Side-chain substitutions in a minibinder against a lipocalin/cytosolic fatty-acid binding domain-containing protein

Target sequence: MKTIFAIALFFISSINTAPNKPVEKVDLKRFAGTWYSLYSIPTMFDKGSRETTTTYTYNTDKGYYDVVTTCKKEDGSDKSVKSKLFQVEGTNNAEMKAQFLWPFKVDYWVIALADDYSYVVVGHPDHKFLFIMSRKPGISKQTYDELVAKCRAMGYPVEKLTSQKHGGL

Starting minibinder: MTPAEIRSRMFTLLVEIQSLRGDPNLNRVFIAGMLLFLLEDPEDFDRFFVDGIAEARKEGAPETVEKLEAVRALAAQLQ

A model of the two together, with the target as the first chain:
């Protein structure tokens, strides 16, 4: 009985976990530009939003991204929000801090990134949110399933992911 | 005060801070959403305000510091 119990505990811990951590490096120039928000664990800010895009423009004079997020609300109205995205020193730009309202900064981690920068996953050290974004208004089912499995292993509540439609989808 | 009255007071103070700043993102719905997001984790809430107060002090914004400290004190009553 005790031996079987110990084996079961070992298997559970080795199958279902990965550390929640940022990627090793983000190239600021390659990360810049526009991303489509395809799936997210919604926050109060983005609940019911659709056609969400985020554009990162690096401000070389100030050393951070100027960020514009544009979406449609449930009532069909357009909304645009400006923010700043600061890089955390010593993290190869993979840890950032988002500022929507001065003086507050929110942790903003790049936790998965395609080698060709075709998709990115943004998370949080305490699993507070999750965004799956792409250069195109969609990703394959295979890529989606792989990213969800990776996020689940990192401890994100992926059952709460919601999708956003783009371009009449 | 009820929890709803405490949150309403905190919201009002945050609006005043953004008004003093002249923040282009001044939007009452957006500020309310940020407050609710921050209140989901009391330890994160307090850390954000400690860091925010330090930032406001560096920028020489004593009225903002005072209002941020008031919001922190109100949050402690929700605990």
């Amino acid at each position: 009985m005790k031996t079987i119990f110990a084996i079961a505990l070992f298997f559970i811990s080795s199958i279902n976990t990965a550390p929640n951590k940022p990627v090793e490096k983000v190239d600021l120039k390659r990360f810049a530009g526009t991303w489509y928000s395809l799936y997210s664990i919604p926050t109060m800010f983005d609940k019911g939003s659709r056609e969400t895009t985020t554009t990162y423009t690096y401000n070389t004079d100030k050393g951070y991204y100027d960020v514009v997020t544009t979406c449609k609300k449930e009532d069909g109205s357009d909304k645009s929000v400006k923010s700043k995205l600061f890089q955390v020193e010593g993290t190869n730009n993979a840890e950032m801090k988002a500022q929507f309202l001065w003086p507050f900064k929110v942790d903003y981690w790049v936790i998965a990134l395609a080698d060709d920068y075709s998709y990115v996953v943004v998370g949080h050290p305490d699993h507070k949110f999750l965004f799956i974004m792409s250069r195109k208004p969609g990703i394959s089912k295979q890529t989606y399933d792989e990213l969800v499995a990776k996020c689940r292993a990192m401890g994100y509540p992926v059952e709460k992911l919601t999708s956003q439609k783009h371009g009449g989808l | 005060m009820t929890p709803a009255e405490i949150r309403s007071r905190m919201f009002t103070l945050l609006v005043e801070i953004q008004s003093l700043r002249g923040d282009p993102n001044l939007n009452r719905v957006f500020i309310a959403g940020m407050l609710l997001f921050l209140l989901e984790d009391p330890e994160d809430f307090d850390r954000f305000f400690v860091d925010g107060i330090a930032e406001a002090r560096k920028e020489g914004a004593p009225e903002t510091v005072e209002k941020l400290e008031a919001v922190r004190a109100l949050a402690a009553q929700l605990q």

All structures and binding effects described here are computed predictions, not measurements.

1. L14I, in the binder's first helix, improves predicted binding and is carried forward. Leucine lies against target F104, whereas isoleucine only grazes target L101. The binder shifts, bringing its F48 onto target F104 and its A61 onto target W102 while giving up some packing on target M44 and F45. The benefit may come from this repositioning.

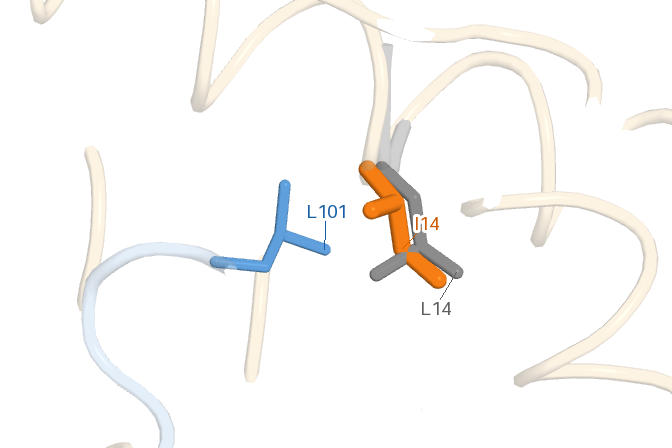
L14I near target L101, with the old binder laid onto the new pose, the old side chain gray, the new one orange and the target residue blue. In every panel, a dashed line is a polar contact in that particular model; the text counts only contacts that most of the models share.

2. Q18L, also in helix 1, reduces predicted binding and is dropped. Both side chains rest on target L101, but only glutamine can hydrogen-bond to the backbone of target W102. That bond probably helps seat the binder, since nearby packing on target F100, L101 and W102 is lost with it.

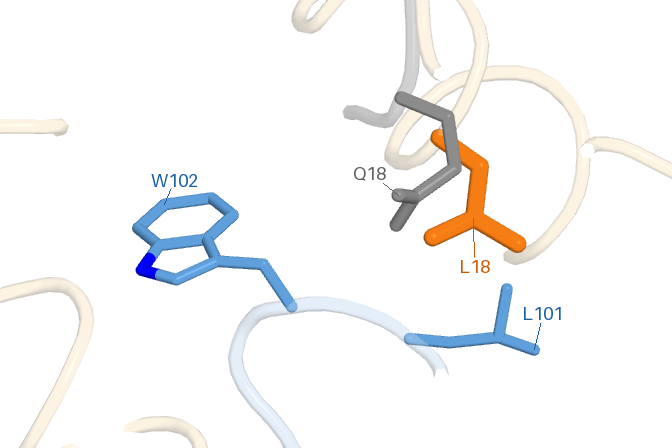
Q18L beside target L101 and W102.

3. With T64I in helix 4, predicted binding is essentially unchanged, so threonine stays. Either residue meets target W102. The pose moves, and new helix 2 contacts with target F45, V81 and F100 may offset helix 3 losses at target W102, P103 and K105.

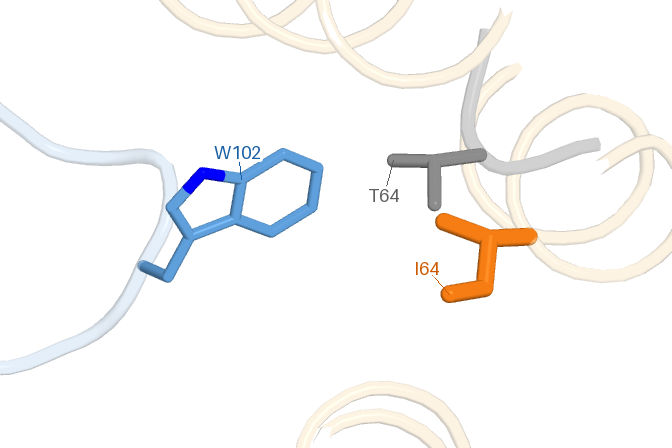
T64I beside target W102.

4. D41N, in the loop after helix 2, leaves predicted affinity about level and is not kept. The aspartate has no steady partner in this pose, and asparagine merely brushes target K128, so removing the charge appears to cost little.

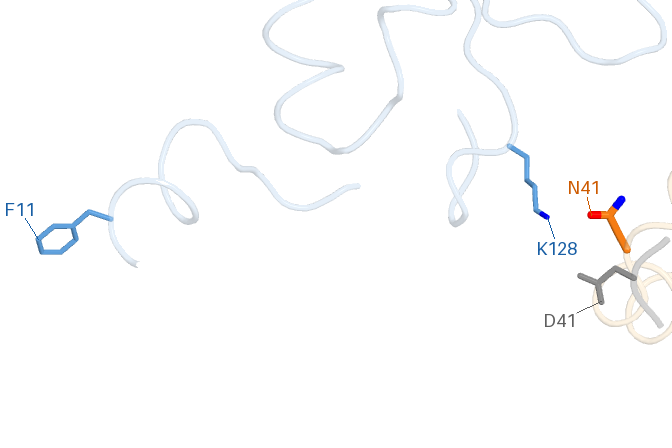
D41N with target F11 and K128.

5. The variant combining L38P, E40A and L68P underperforms badly in silico and is discarded. Binder L68, in helix 4, previously lay against target F104, while L38 and E40 in helix 2 had no stable contacts. No reliable bound arrangement emerges afterward. The prolines plausibly disrupt both helices, though the individual effects cannot be separated.

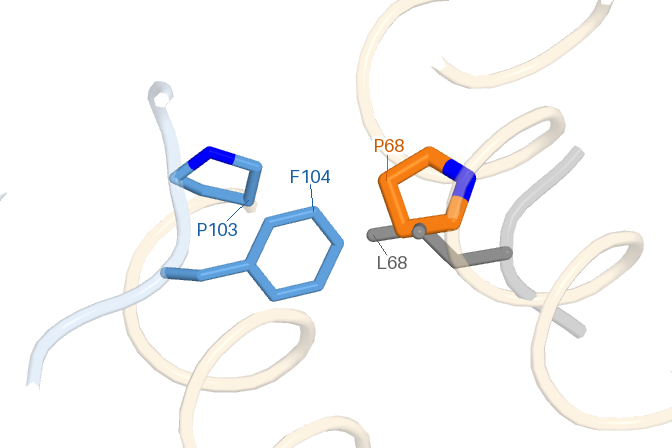
L68P with target P103 and F104.

6. F48Y, in helix 3, is expected neither to help nor to hurt, and phenylalanine remains. The original ring contacts target F104 and V106; tyrosine leans on target K105 in a shifted pose. Binder F37 picks up target V106, which may compensate.

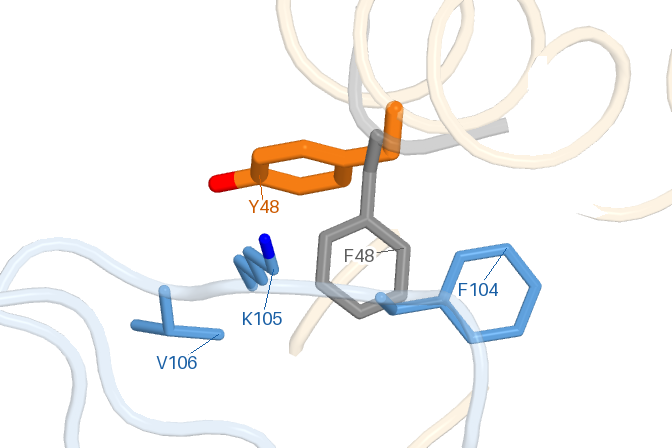
F48Y with target F104, K105 and V106, the old binder laid onto the new pose.

7. G33Y, in helix 2, makes little difference to predicted binding and is not adopted. Glycine has no lasting contact, whereas tyrosine reaches target M44 and F45. The contacts do not explain why this added hydrophobic packing brings no gain.

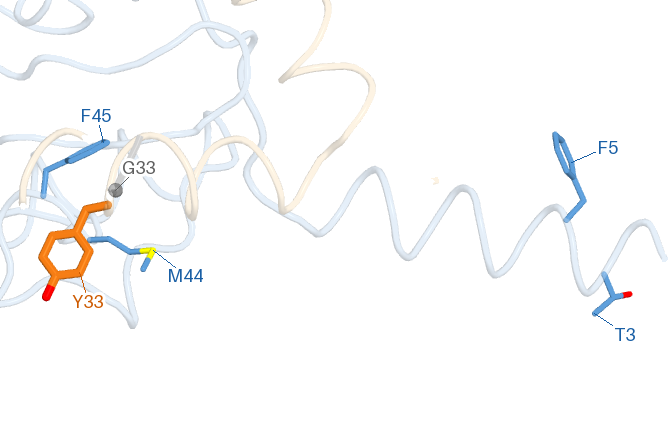
G33Y with target T3, F5, M44 and F45.

8. With I17T in helix 1, predicted affinity rises, and the best design so far now carries L14I and I17T. Isoleucine presses on target W102, which the smaller threonine only skims. Binder A56 and L68 gain contact with target P103, suggesting that less bulk lets this target loop settle against helices 3 and 4.

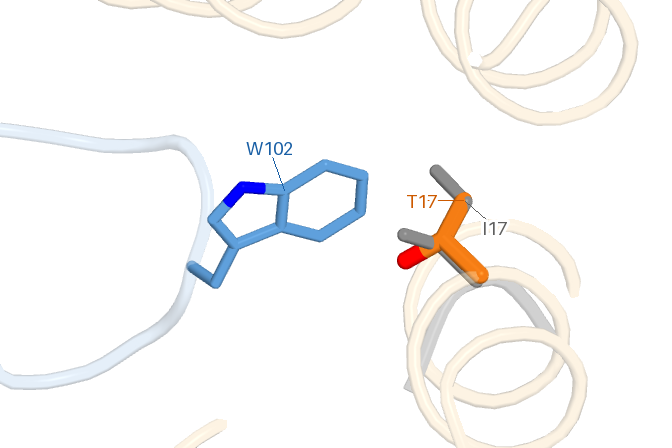
I17T beside target W102.

9. Together, M34I, E55W and E59W sharply reduce predicted binding and are dropped. Binder I34 keeps target L101 and adds target F45. In helix 3, W55 spreads over target F86, W102, P103 and K105 but forfeits the glutamate's salt bridge to K105, while W59 loses the hydrogen bond and close packing with target W102. The added bulk may be a poor exchange for these polar interactions, though no substitution is isolated.

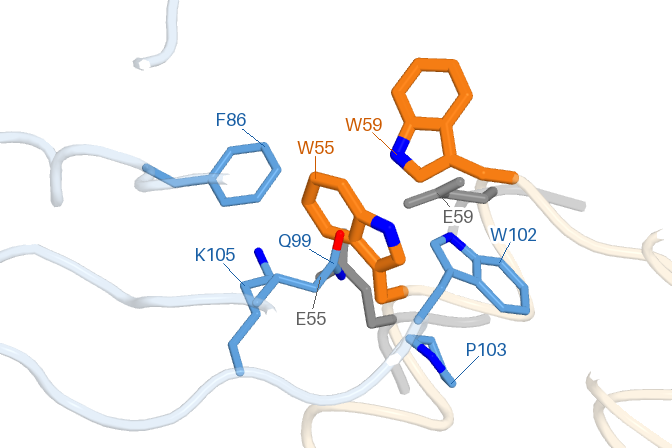
E55W and E59W with target F86, Q99, W102, P103 and K105.

10. F30E, in helix 2, leaves predicted binding about the same and is not retained. Aromatic packing on target F45 and F100 gives way to glancing contacts with target M44, K79 and V81. New interactions may cover the loss: binder D23 pairs with target K84, and binder N25 hydrogen-bonds to the backbone of target F100.

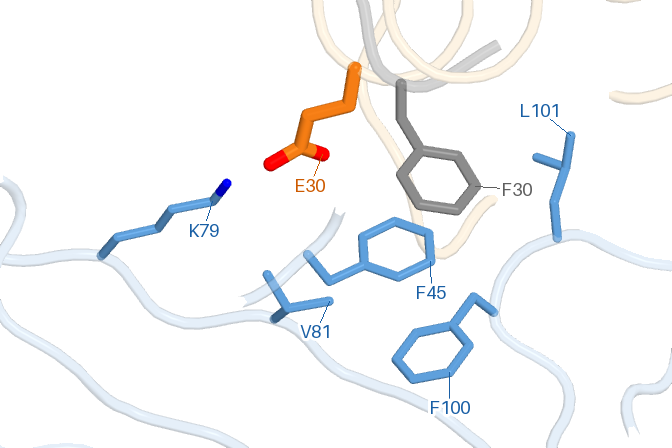
F30E with target F45, K79, V81, F100 and L101.

11. When R21L, G52P and A56I are combined, predicted affinity falls steeply, and none is kept. Beforehand, binder R21 and A56 both contact target W102, and binder G52 sits close to target P103 and F104. The variant cannot be placed with confidence. A proline within helix 3 and crowding against the target loop are possible causes.

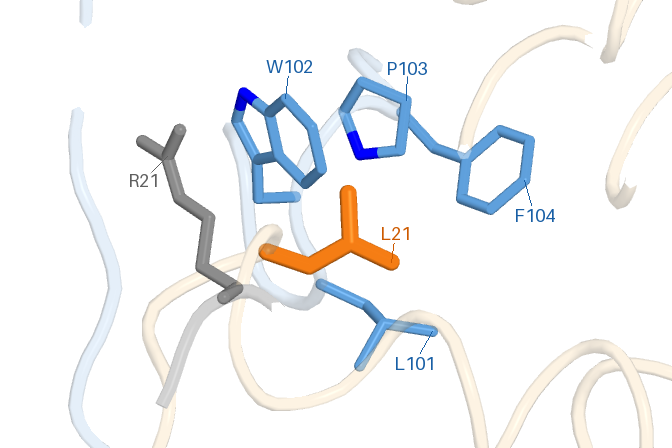
R21L with target L101, W102, P103 and F104, the variant laid onto the earlier pose.

12. F48D is roughly neutral in silico, so the best design so far stands. Aspartate keeps the contact with target F104 and adds a hydrogen bond to the backbone of target K105. As the binder shifts, however, its D44 and E55 lose their salt bridges to target K128 and K105, perhaps cancelling the gain.

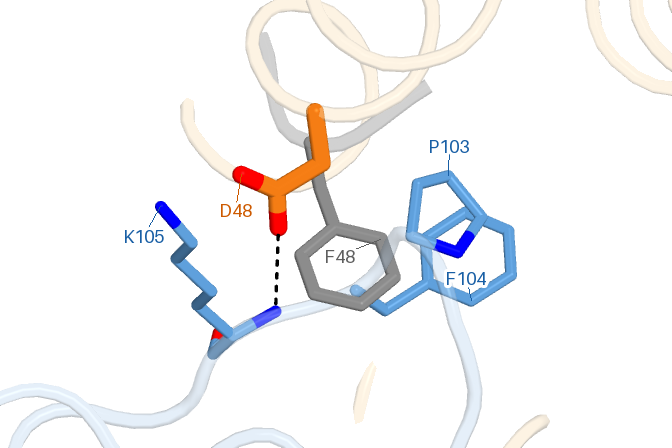
F48D with target P103, F104 and K105, the old binder laid onto the new pose.

13. Q18F, D44E and A56F together are expected to hurt severely and are set aside. The original binder residues supply a hydrogen bond to the target W102 backbone, a salt bridge to target K128 and packing on target W102 and P103, respectively. No trustworthy pose is found for the variant. Two new rings may not fit around W102, but the cause is unresolved.

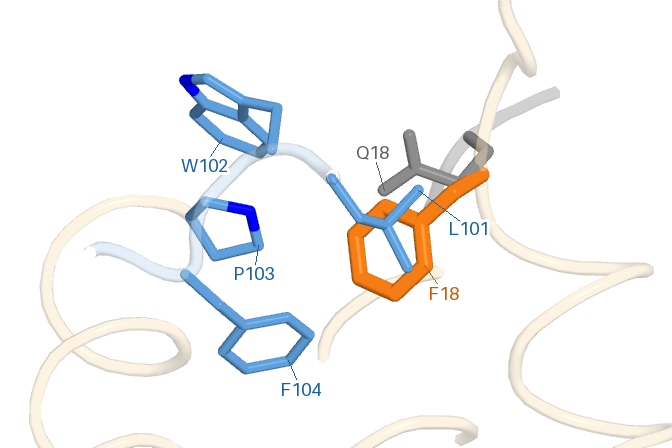
Q18F with target L101, W102, P103 and F104.

14. The variant with I14L, N27R and F48D outperforms the best design so far in silico, and all three substitutions are carried forward. In a shifted pose, the restored binder L14 regains target F104, and D48 contacts the same ring while bonding to the target K105 backbone. Binder loop position 27 has no steady contact before or after. Because F48D alone was neutral and isoleucine was earlier preferred at 14, the benefit seems to depend on context.

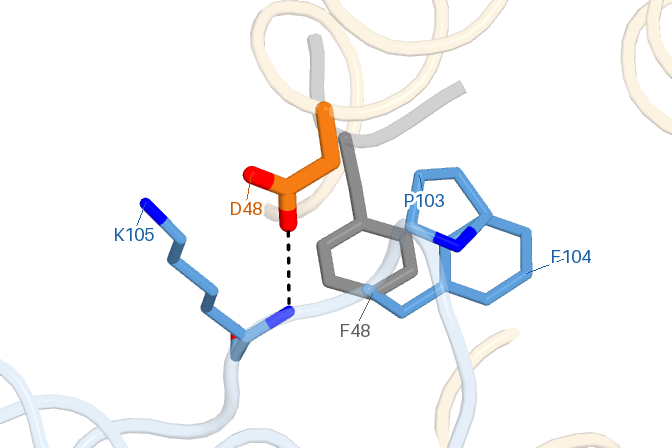
F48D near target P103, F104 and K105, with the old binder superposed on the new pose.

15. R27V, V29W and D44K greatly reduce predicted binding and are not kept. Binder position 27 still has no partner, position 29 moves from target M44 to target F45, and K44 trades an unfavorable proximity to target D126 for a bond to the target K105 backbone. The damage may lie elsewhere: binder M34 leaves target F104 and V106, and binder E40 loses its salt bridge to target K128.

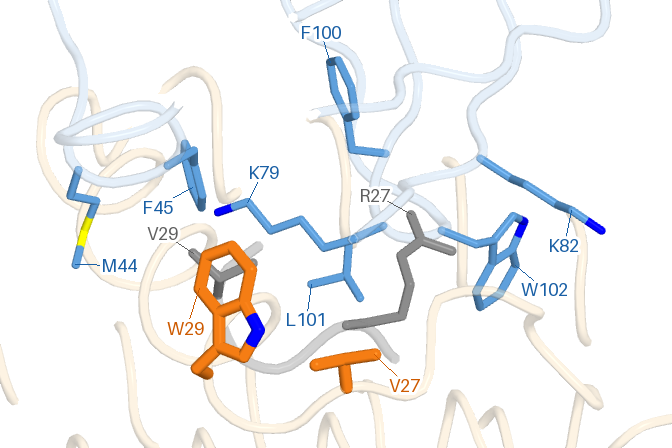
R27V and V29W with target M44, F45, K79, K82, F100, L101 and W102.

16. With R27K, M34G and L38G, predicted affinity drops markedly, and the variant is discarded. Binder M34 had covered target L101, F104 and V106, with L38 also on F104. The glycines lose this packing, binder K27 only grazes target S80, and the pose moves. Lost hydrophobic surface and a more flexible helix 2 are both plausible explanations.

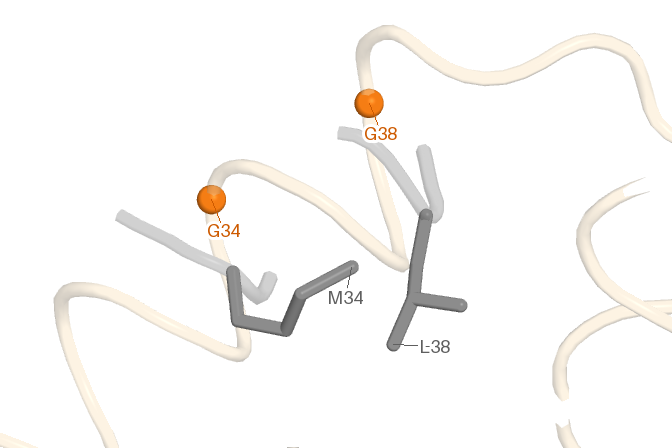
M34G and L38G, with the old binder laid onto the new pose.

17. D41N, made again on the best design so far, strongly reduces predicted binding, so aspartate stays. Unlike in variant 4, binder D41 now forms a salt bridge with target K128, despite the nearby negative charge of target D126. Asparagine holds no steady contact. The charge appears to matter once the pose gives it a partner.

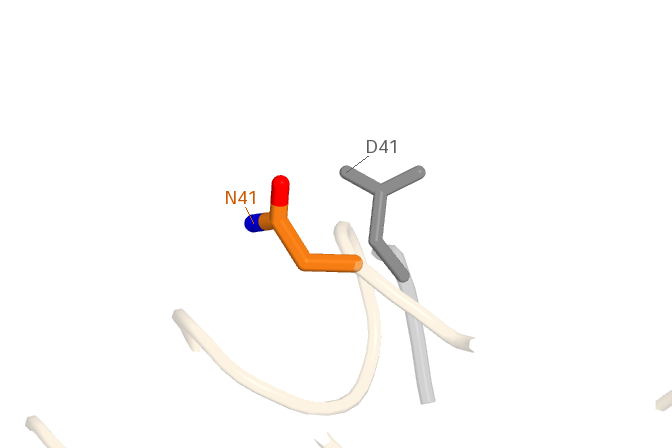
D41N, with the old binder laid onto the new pose.

18. D48F underperforms in silico and is not adopted. Phenylalanine lies against target F104 and V106 but loses the hydrogen bond to the target K105 backbone. The binder shifts, regaining salt bridges through D44 and E55 while its L14, T17 and M34 lose target F104, W102 and V106, respectively. This reversal isolates a contribution from D48, which probably helps hold the preferred pose in this background.

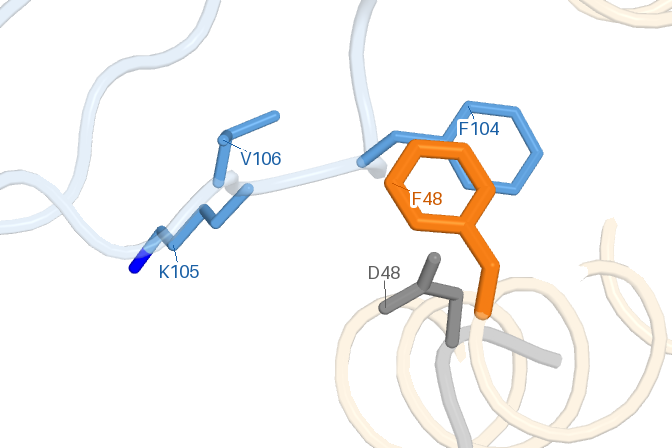
D48F with target F104, K105 and V106, the old binder laid onto the new pose.

The best design overall is variant 14, which differs from the start by I17T, N27R and F48D. Its predicted binding is much improved, and its interface is modelled with confidence.

Final sequence: MTPAEIRSRMFTLLVETQSLRGDPNLRRVFIAGMLLFLLEDPEDFDRDFVDGIAEARKEGAPETVEKLEAVRALAAQLQ

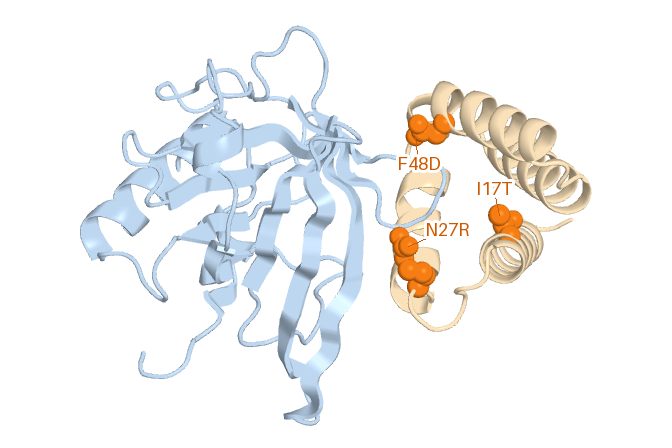
The final complex, with the target pale blue, the binder pale orange and the side chains that differ from the start as orange spheres.

The predictions favor a binder that encloses the target's hydrophobic L101 to F104 loop and nearby V106. Binder L14, M34, L38, F45 and F49 provide nonpolar side chains around target F104, while binder T17, R21, E55, T64 and L68 surround target W102, with threonine preferred to isoleucine at 17. Helix 2 also covers target M44 and F45, although adding a ring at binder position 33 or removing one at 30 changed little in earlier backgrounds.

Well-placed polar groups complete the modelled interface: glutamine at binder position 18 for the target W102 backbone, aspartate at 48 for the target K105 backbone, and aspartate at 41 for target K128. Both aspartates show an advantage only in the final background, so their value seems to depend on the pose and the surrounding residues.

The predictions disfavor removing these polar anchors. With less certainty, because the substitutions came in groups, they also disfavor prolines within helices, glycines in place of the packing residues of helix 2, and bulky additions around target W102.